Biochemist: The target is a bacterial YCII-related domain-containing protein, with this sequence: MAHFFVLDIIYTQGAEAVDPYLEAHRQYLTHHYKNGRFLASGRKDPRTGGIIIAVGARNEISEVVTEDPFVVNGVAKYTITEFIPTMTSPHLENYRENL

The starting design is an 87-residue minibinder: SEEEEEEDEEEDPEEVAALIARFLELAAEIRALAKELGGDGSRPEEVIQRFYNLIMRRMRRGRLKAWFISAAVASLEAELKMLEAKR

Backbone model:
Amino acid sequence: MAHFFVLDIIYTQGAEAVDPYLEAHRQYLTHHYKNGRFLASGRKDPRTGGIIIAVGARNEISEVVTEDPFVVNGVAKYTITEFIPTMTSPHLENYRENL
Amino acid sequence: SEEEEEEDEEEDPEEVAALIARFLELAAEIRALAKELGGDGSRPEEVIQRFYNLIMRRMRRGRLKAWFISAAVASLEAELKMLEAKR
């Protein structure tokens, strides 16, 4: 059963501390965009972290966030919020669930 | 797609080996420069060990993918660059 997730990335050492690892972080994002797990992502304003919108099973998503070079380098942590996509835009219709 | 679990296709062993070799080369350079600079070296060593342990765990389980090693390499390149800026 696949749900949607808001992956809330929180910079734990300030925004400057993540800058050296942006290339590694982009490779992690690119991989999960290619495999369909990540749907969208962006930087928060103010720049305290980022948000990723993901799809999958919770145990899978929990493992995925540990792969982020920001987490491995100790400069960020994730908060994970799961939700059931009961309504979507048309181009995301294949993910919508009728409850 | 055939839902290959999106862990990518079968990995090219030569590519994986080259990336691991590059990771180990960077680790050695970082350690040598950290020693040359006379700092405590704990931060770069901690980062190297975290990636190394993840790489080894994935290798033992048959789950090591080139993208992860490449991301680890990029992280160590950033560490080396930061150390070089202190020279």

Where does it sit?

Structural biologist: Its second and third helices lie against a mostly helical patch of the target. There, Pro20, Tyr21, Pro69 and Val72 offer nonpolar surface, Gln27, His31 and Asn73 offer hydrogen bonds, and Glu63 and Glu67 carry negative charge. Every structure and outcome here is a computed view of the interface, not a laboratory measurement.

Biochemist: Each round makes swaps in the parent, the best binder so far. Are Glu6→Asp and Phe51→Arg predicted to improve binding, or are they a liability?

Structural biologist: A serious predicted liability. In the parent, Phe51 on the second helix rests against target Pro69 and Val72, while loop residue Glu6 only grazes target Arg37. The variant cannot be placed reliably, plausibly because charged arginine suits that nonpolar patch poorly.

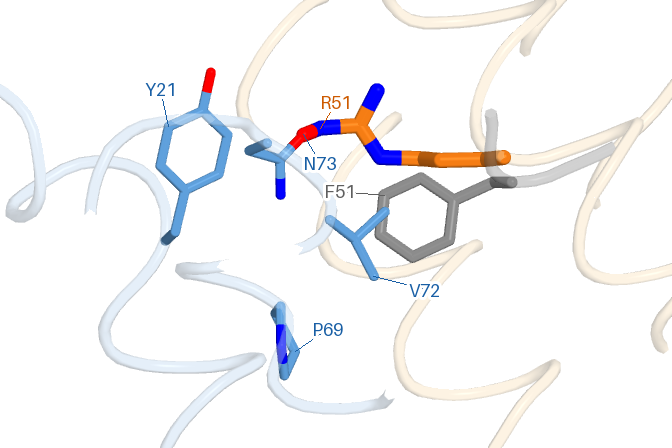
Phe51→Arg near target Pro69 and Val72, with the old side chain gray, the new one orange and target residues blue. These views use one predicted model apiece and draw its polar contacts as dashes; the text follows the consensus of the predictions, so the two can differ.

Biochemist: Should Phe51→Thr and Trp67→Tyr go forward?

Structural biologist: No; they seem to undermine predicted binding badly, leaving no dependable pose. The parent's Trp67, on the third helix, lies against target Tyr28, His31 and Glu67 and hydrogen-bonds to His31. Both swaps shrink a contacting side chain, so neither can be singled out.

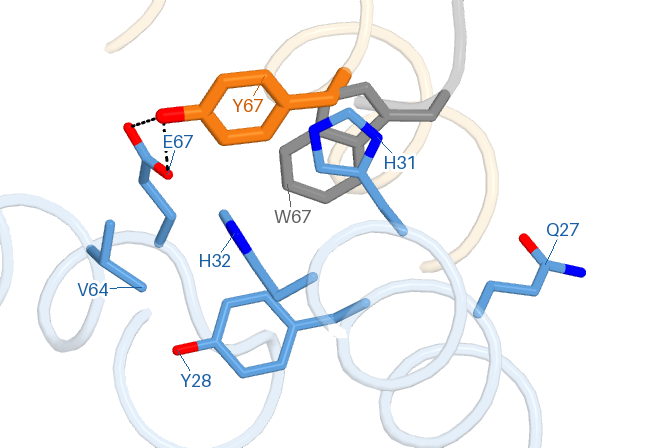
Trp67→Tyr beside target Tyr28, His31 and Glu67.

Biochemist: What is the expected affinity change for Ala71→Gln with Ala78→Leu?

Structural biologist: A large decrease, with no clear docking. On the parent's third helix, Ala71 makes a backbone hydrogen bond with target Gln27, and Ala78 meets target Pro20 and Tyr21. Alanine lets a helix approach closely, so one or both longer side chains may not fit.

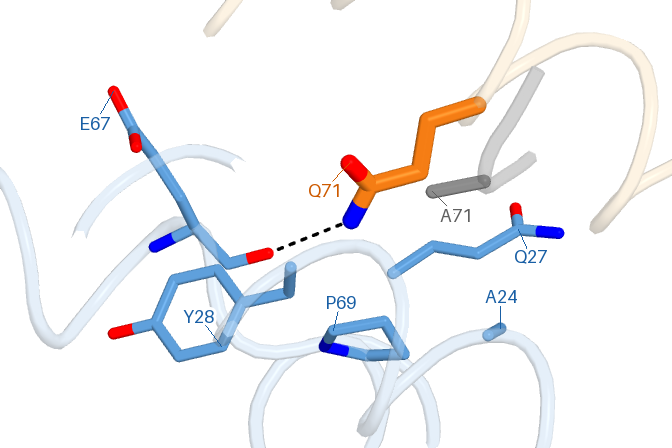
Ala71→Gln near target Ala24, Gln27 and Tyr28.

Biochemist: Pick the word for modelled binding with Arg50→Tyr and Phe68→Tyr: stronger or weaker?

Structural biologist: Much weaker, and the placement is uncertain. The parent's Arg50, on the second helix, touches target Val72 and hydrogen-bonds to its backbone, a geometry tyrosine may not reproduce. Its Phe68, on the third, leans on target Glu67, where an added hydroxyl might also be awkward.

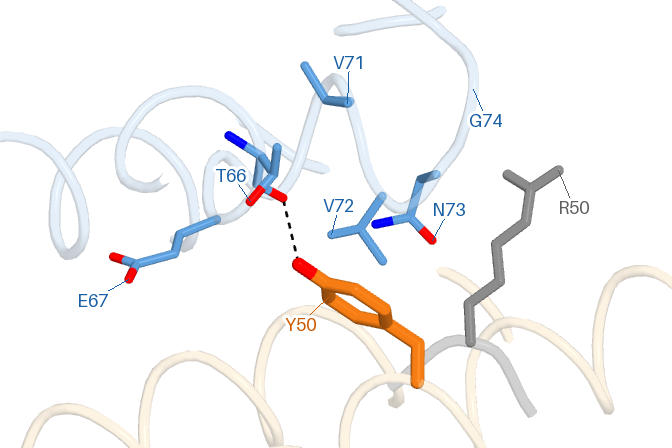
Arg50→Tyr near target Val71, Val72 and Asn73.

Biochemist: Do Glu6→Tyr and Ser75→Asp help predicted binding, or hurt it?

Structural biologist: They hurt it greatly, and no trustworthy complex emerges. The parent's Ser75, on the third helix, hydrogen-bonds to target Asn73, whereas its Glu6 is peripheral. Aspartate may put a charge where a small hydroxyl fits better.

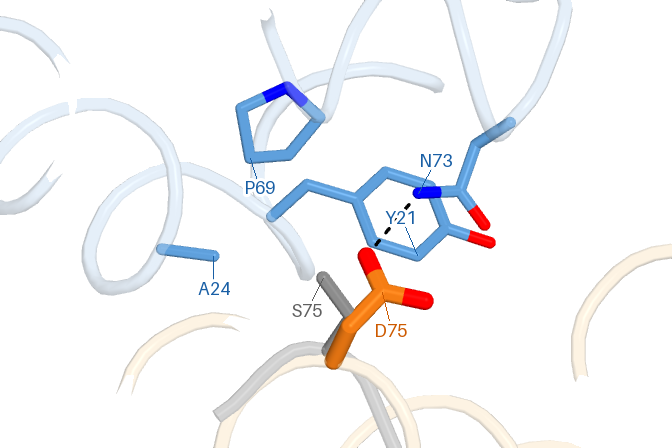
Ser75→Asp among target Tyr21, Pro69 and Asn73.

Biochemist: Are Trp67→Asn and Ser75→Phe worth keeping?

Structural biologist: No; predicted binding falls sharply, with no reliable pose. Asparagine removes the broad ring beside target Tyr28 and His31. Phenylalanine cannot make serine's hydrogen bond to target Asn73, and may crowd the interface.

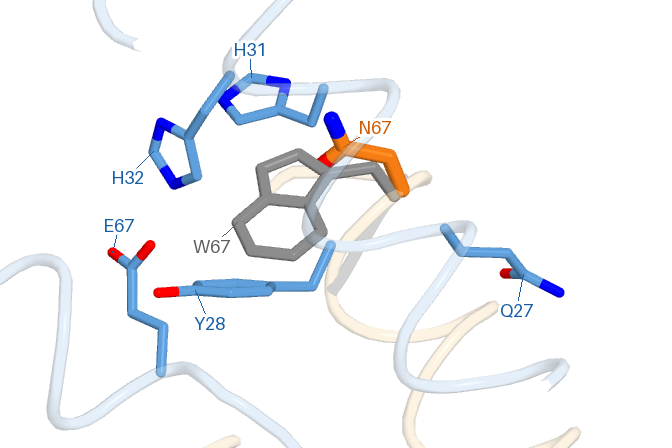
Trp67→Asn, laid onto the parent's pose, near target Tyr28 and His31.

Biochemist: How is affinity expected to change with Arg63→Lys and Trp67→His?

Structural biologist: It drops steeply in the prediction. The parent's loop residue Arg63 forms a salt bridge with target Glu63. Lysine keeps the charge with less reach, and histidine offers target His31 a smaller ring, but without a credible pose the cause stays open.

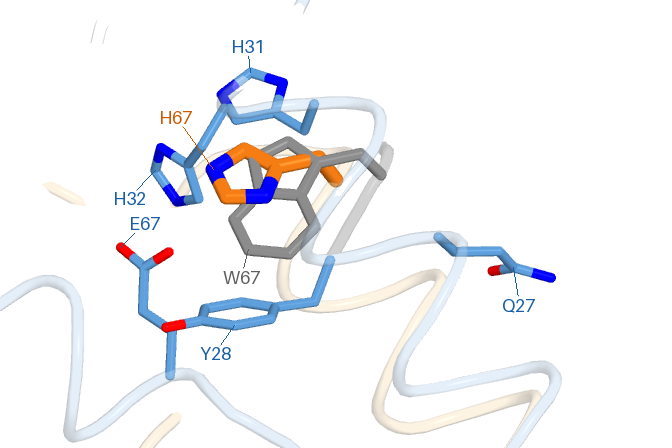
Trp67→His beside target Tyr28, His31 and Glu67.

Biochemist: Stronger or weaker with Arg43→Tyr and Met82→Ala?

Structural biologist: Far weaker, as computed, with no settled placement. The parent's loop residue Arg43 hydrogen-bonds to target Tyr21 and the Asn73 backbone, while its Met82, on the third helix, covers target Pro20 and Tyr21. Together the swaps probably loosen that end of the site.

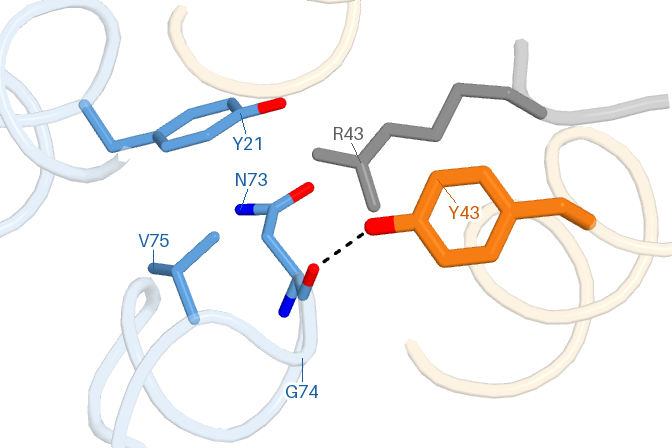
Arg43→Tyr near target Tyr21 and Asn73.

Biochemist: Do Glu6→Asp and Leu24→Asp improve binding, or are they a liability?

Structural biologist: They greatly improve predicted binding, and this becomes the parent. Binder residue 6 goes from grazing target Arg37 to grazing Asn35. Binder residue 24, on the first helix, has no lasting target contact before or after. The contacts don't explain the gain.

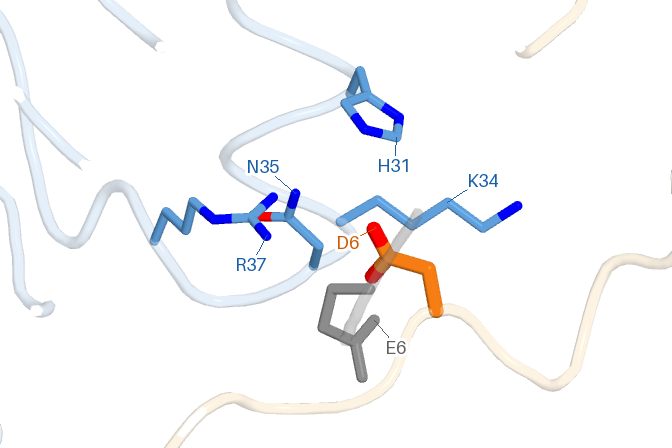
Glu6→Asp near target Asn35 and Arg37.

Biochemist: Should Phe51→Arg and Glu79→Thr be carried forward?

Structural biologist: No; modelled binding suffers heavily, and the pose is unresolved. Arginine again replaces the ring against target Pro69 and Val72. The parent's Glu79, on the third helix, hydrogen-bonds to target Tyr21, which threonine may be too short to reach.

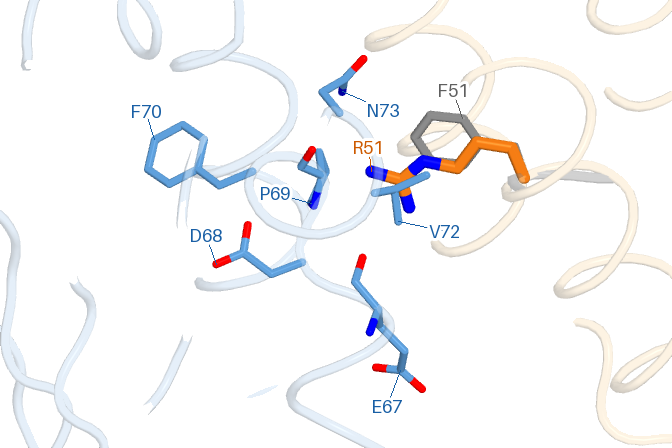
Phe51→Arg, laid onto the parent's pose, near target Pro69 and Val72.

Biochemist: What affinity change is expected from Arg50→Tyr with Leu54→Ala?

Structural biologist: A large decrease, without a convincing pose. The parent's Leu54, on the second helix, only brushes target Thr66 and Val72. Losing arginine's hydrogen bond to the target Val72 backbone looks the likelier cause, though that swap is not isolated.

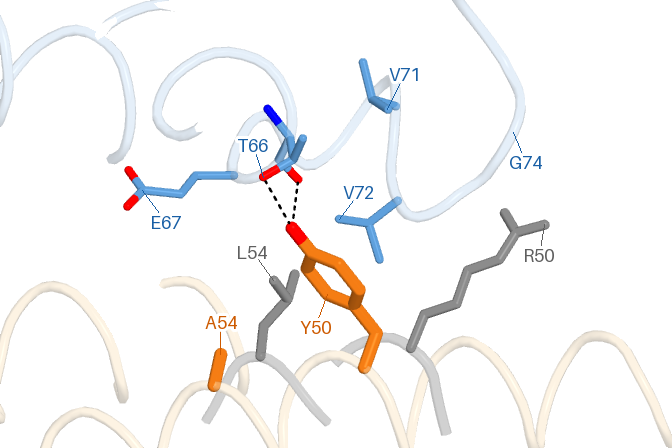
Arg50→Tyr and Leu54→Ala near target Thr66, Glu67 and Val72.

Biochemist: Which word fits Ser70→Gly with Glu79→Asp: stronger or weaker?

Structural biologist: Stronger, by prediction, so both join the parent. On the third helix, Gly70 gives up serine's hydrogen bond to target Gln27 and hardly touches it. The shorter Asp79 keeps the hydrogen bond to target Tyr21 and now packs against it too, while binder Arg43 loses its own bond to that tyrosine. The closer fit may outweigh those losses.

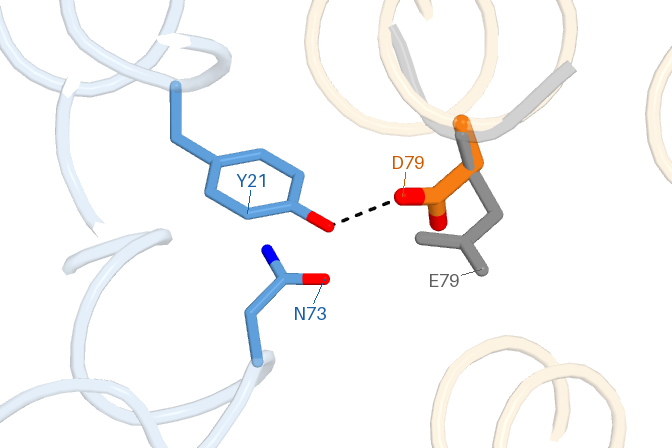
Glu79→Asp beside target Tyr21 and Asn73.

Biochemist: Are Leu54→Tyr and Phe68→Arg an asset or a liability?

Structural biologist: A major liability for predicted binding, with no assured pose. Tyrosine adds bulk where leucine skims target Thr66 and Val72. Arginine could in principle pair with target Glu67, but the parent's Phe68 packs against that residue, so nonpolar contact may matter more here.

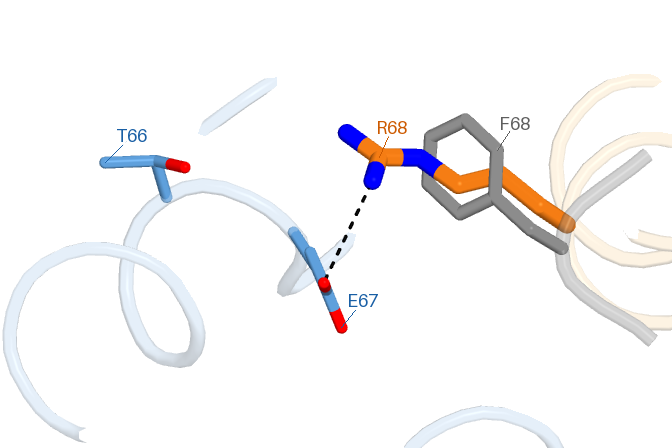
Phe68→Arg near target Thr66 and Glu67.

Biochemist: Do Phe51→Ile and Phe68→Trp belong in the parent?

Structural biologist: No; computed binding is far poorer. Binder Ile51 keeps contact with target Val72 but loses Pro69. Binder Trp68 still lies on target Glu67 and adds a hydrogen bond to its backbone. Elsewhere, binder Ser75 gains packing on target Tyr21, but binder Ala74 and Met82 lose target Ala24 and Tyr21 respectively, suggesting that the third helix shifts.

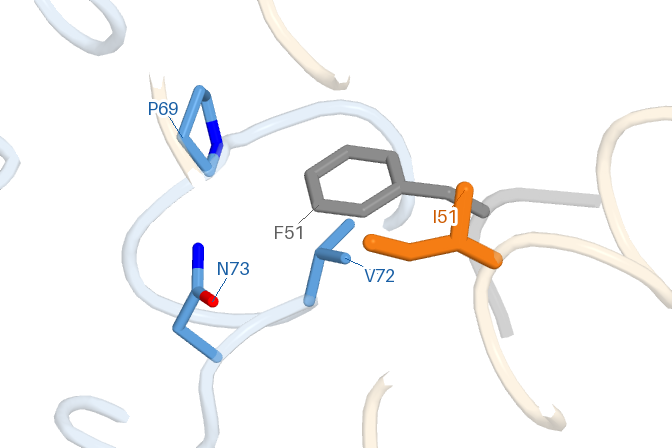
Phe51→Ile near target Pro69, Val72 and Asn73.

Biochemist: What is the expected effect on affinity of Phe51→Tyr with Ser75→Thr?

Structural biologist: A large decrease. Binder Tyr51 holds target Val72 but not Pro69, and binder Thr75 trades the hydrogen bond to target Asn73 for packing on Tyr21. There seems to be little room for an extra hydroxyl, an extra methyl, or both.

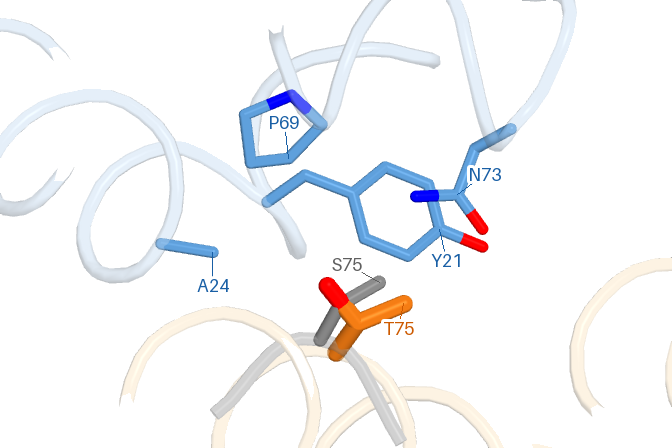
Ser75→Thr among target Tyr21, Pro69 and Asn73.

Biochemist: Is modelled binding stronger or weaker with Gly41→Ser and Arg57→Lys?

Structural biologist: Neither; about equal, so the parent stays. Binder positions 41, in a loop, and 57, on the second helix, make no persistent target contact before or after, which fits that result.

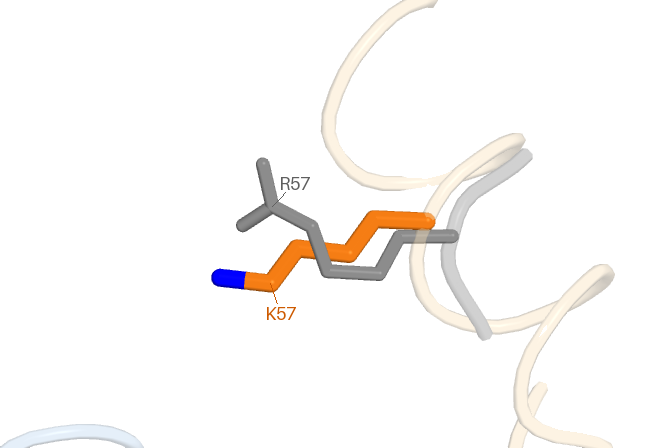
Arg57→Lys, with no target residue close enough to be drawn.

Biochemist: Do Trp67→Ser and Ala78→Val help or hinder?

Structural biologist: Neither; predicted binding is about the same, and the parent stays. Binder Ser67 keeps the hydrogen bond and packing with target His31 but loses Tyr28 and Glu67. Binder Val78, like alanine, meets target Pro20 and Tyr21.

New packing may compensate: binder Leu54 reaches target Glu67, and binder Lys65 and Phe68 reach target His31. However, binder Arg58 and Asp79 stop packing on target Glu67 and Tyr21 respectively. In this setting, tryptophan appears replaceable.

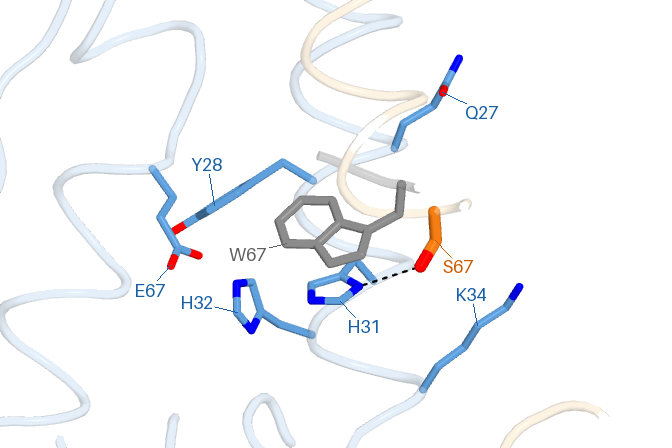
Trp67→Ser beside target Tyr28, His31 and Glu67.

Biochemist: Should Met59→Ala and Phe68→Leu be adopted?

Structural biologist: Yes; they seem to boost predicted binding, and both are kept. Binder Leu68 preserves the packing on target Glu67, and binder Leu54 now joins it. Binder position 59, on the second helix, has no stable target contact either way. Leucine may allow a snugger fit than the ring, but either swap could be responsible.

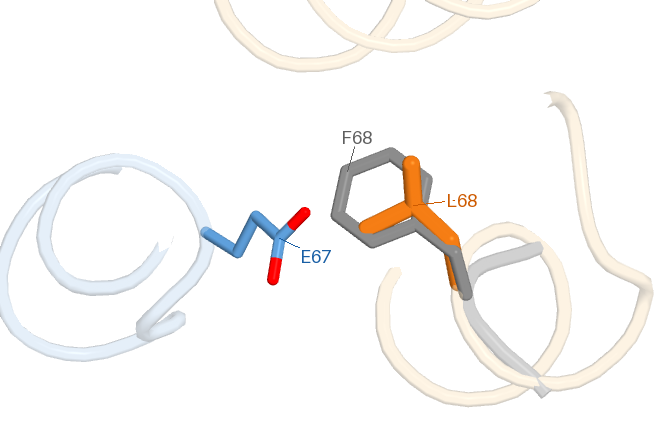
Phe68→Leu beside target Glu67.

Biochemist: Which design comes out best overall?

Structural biologist: The one carrying Glu6→Asp, Leu24→Asp, Met59→Ala, Phe68→Leu, Ser70→Gly and Glu79→Asp. Its interface is confidently modelled, and its predicted binding is far better than the starting design's. Its sequence is: SEEEEDEDEEEDPEEVAALIARFDELAAEIRALAKELGGDGSRPEEVIQRFYNLIMRRARRGRLKAWLIGAAVASLEADLKMLEAKR

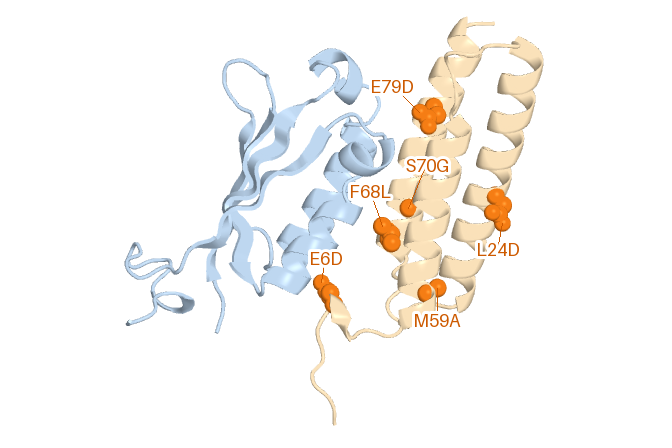
The final complex, with the target pale blue, the binder pale orange and side chains that differ from the start as orange spheres.

Biochemist: So what does this target want from a binder?

Structural biologist: On the binder's second helix, the predictions favor Phe51 spanning target Pro69 and Val72, and Arg50 reaching the target Val72 backbone. Binder Arg58 and Arg61 supply salt bridges to target Glu67 and Glu63.

On the third helix, they favor a hydrogen-bonding partner for target His31 at position 67, either tryptophan or, in one setting, serine. They also favor leucine at 68 against target Glu67, small side chains at 71 and 78, and serine at 75 for target Asn73. Binder Asp79 and Met82 complete the cover over target Tyr21.

The largest predicted gain comes with aspartates at binder positions 6 and 24, so keep that pair, although it is unexplained. The predictions argue against replacing the binder's Arg50, Phe51 or Ser75, and against tyrosine, tryptophan or arginine at 68. Because the swaps all come in pairs, each single-position preference remains an inference.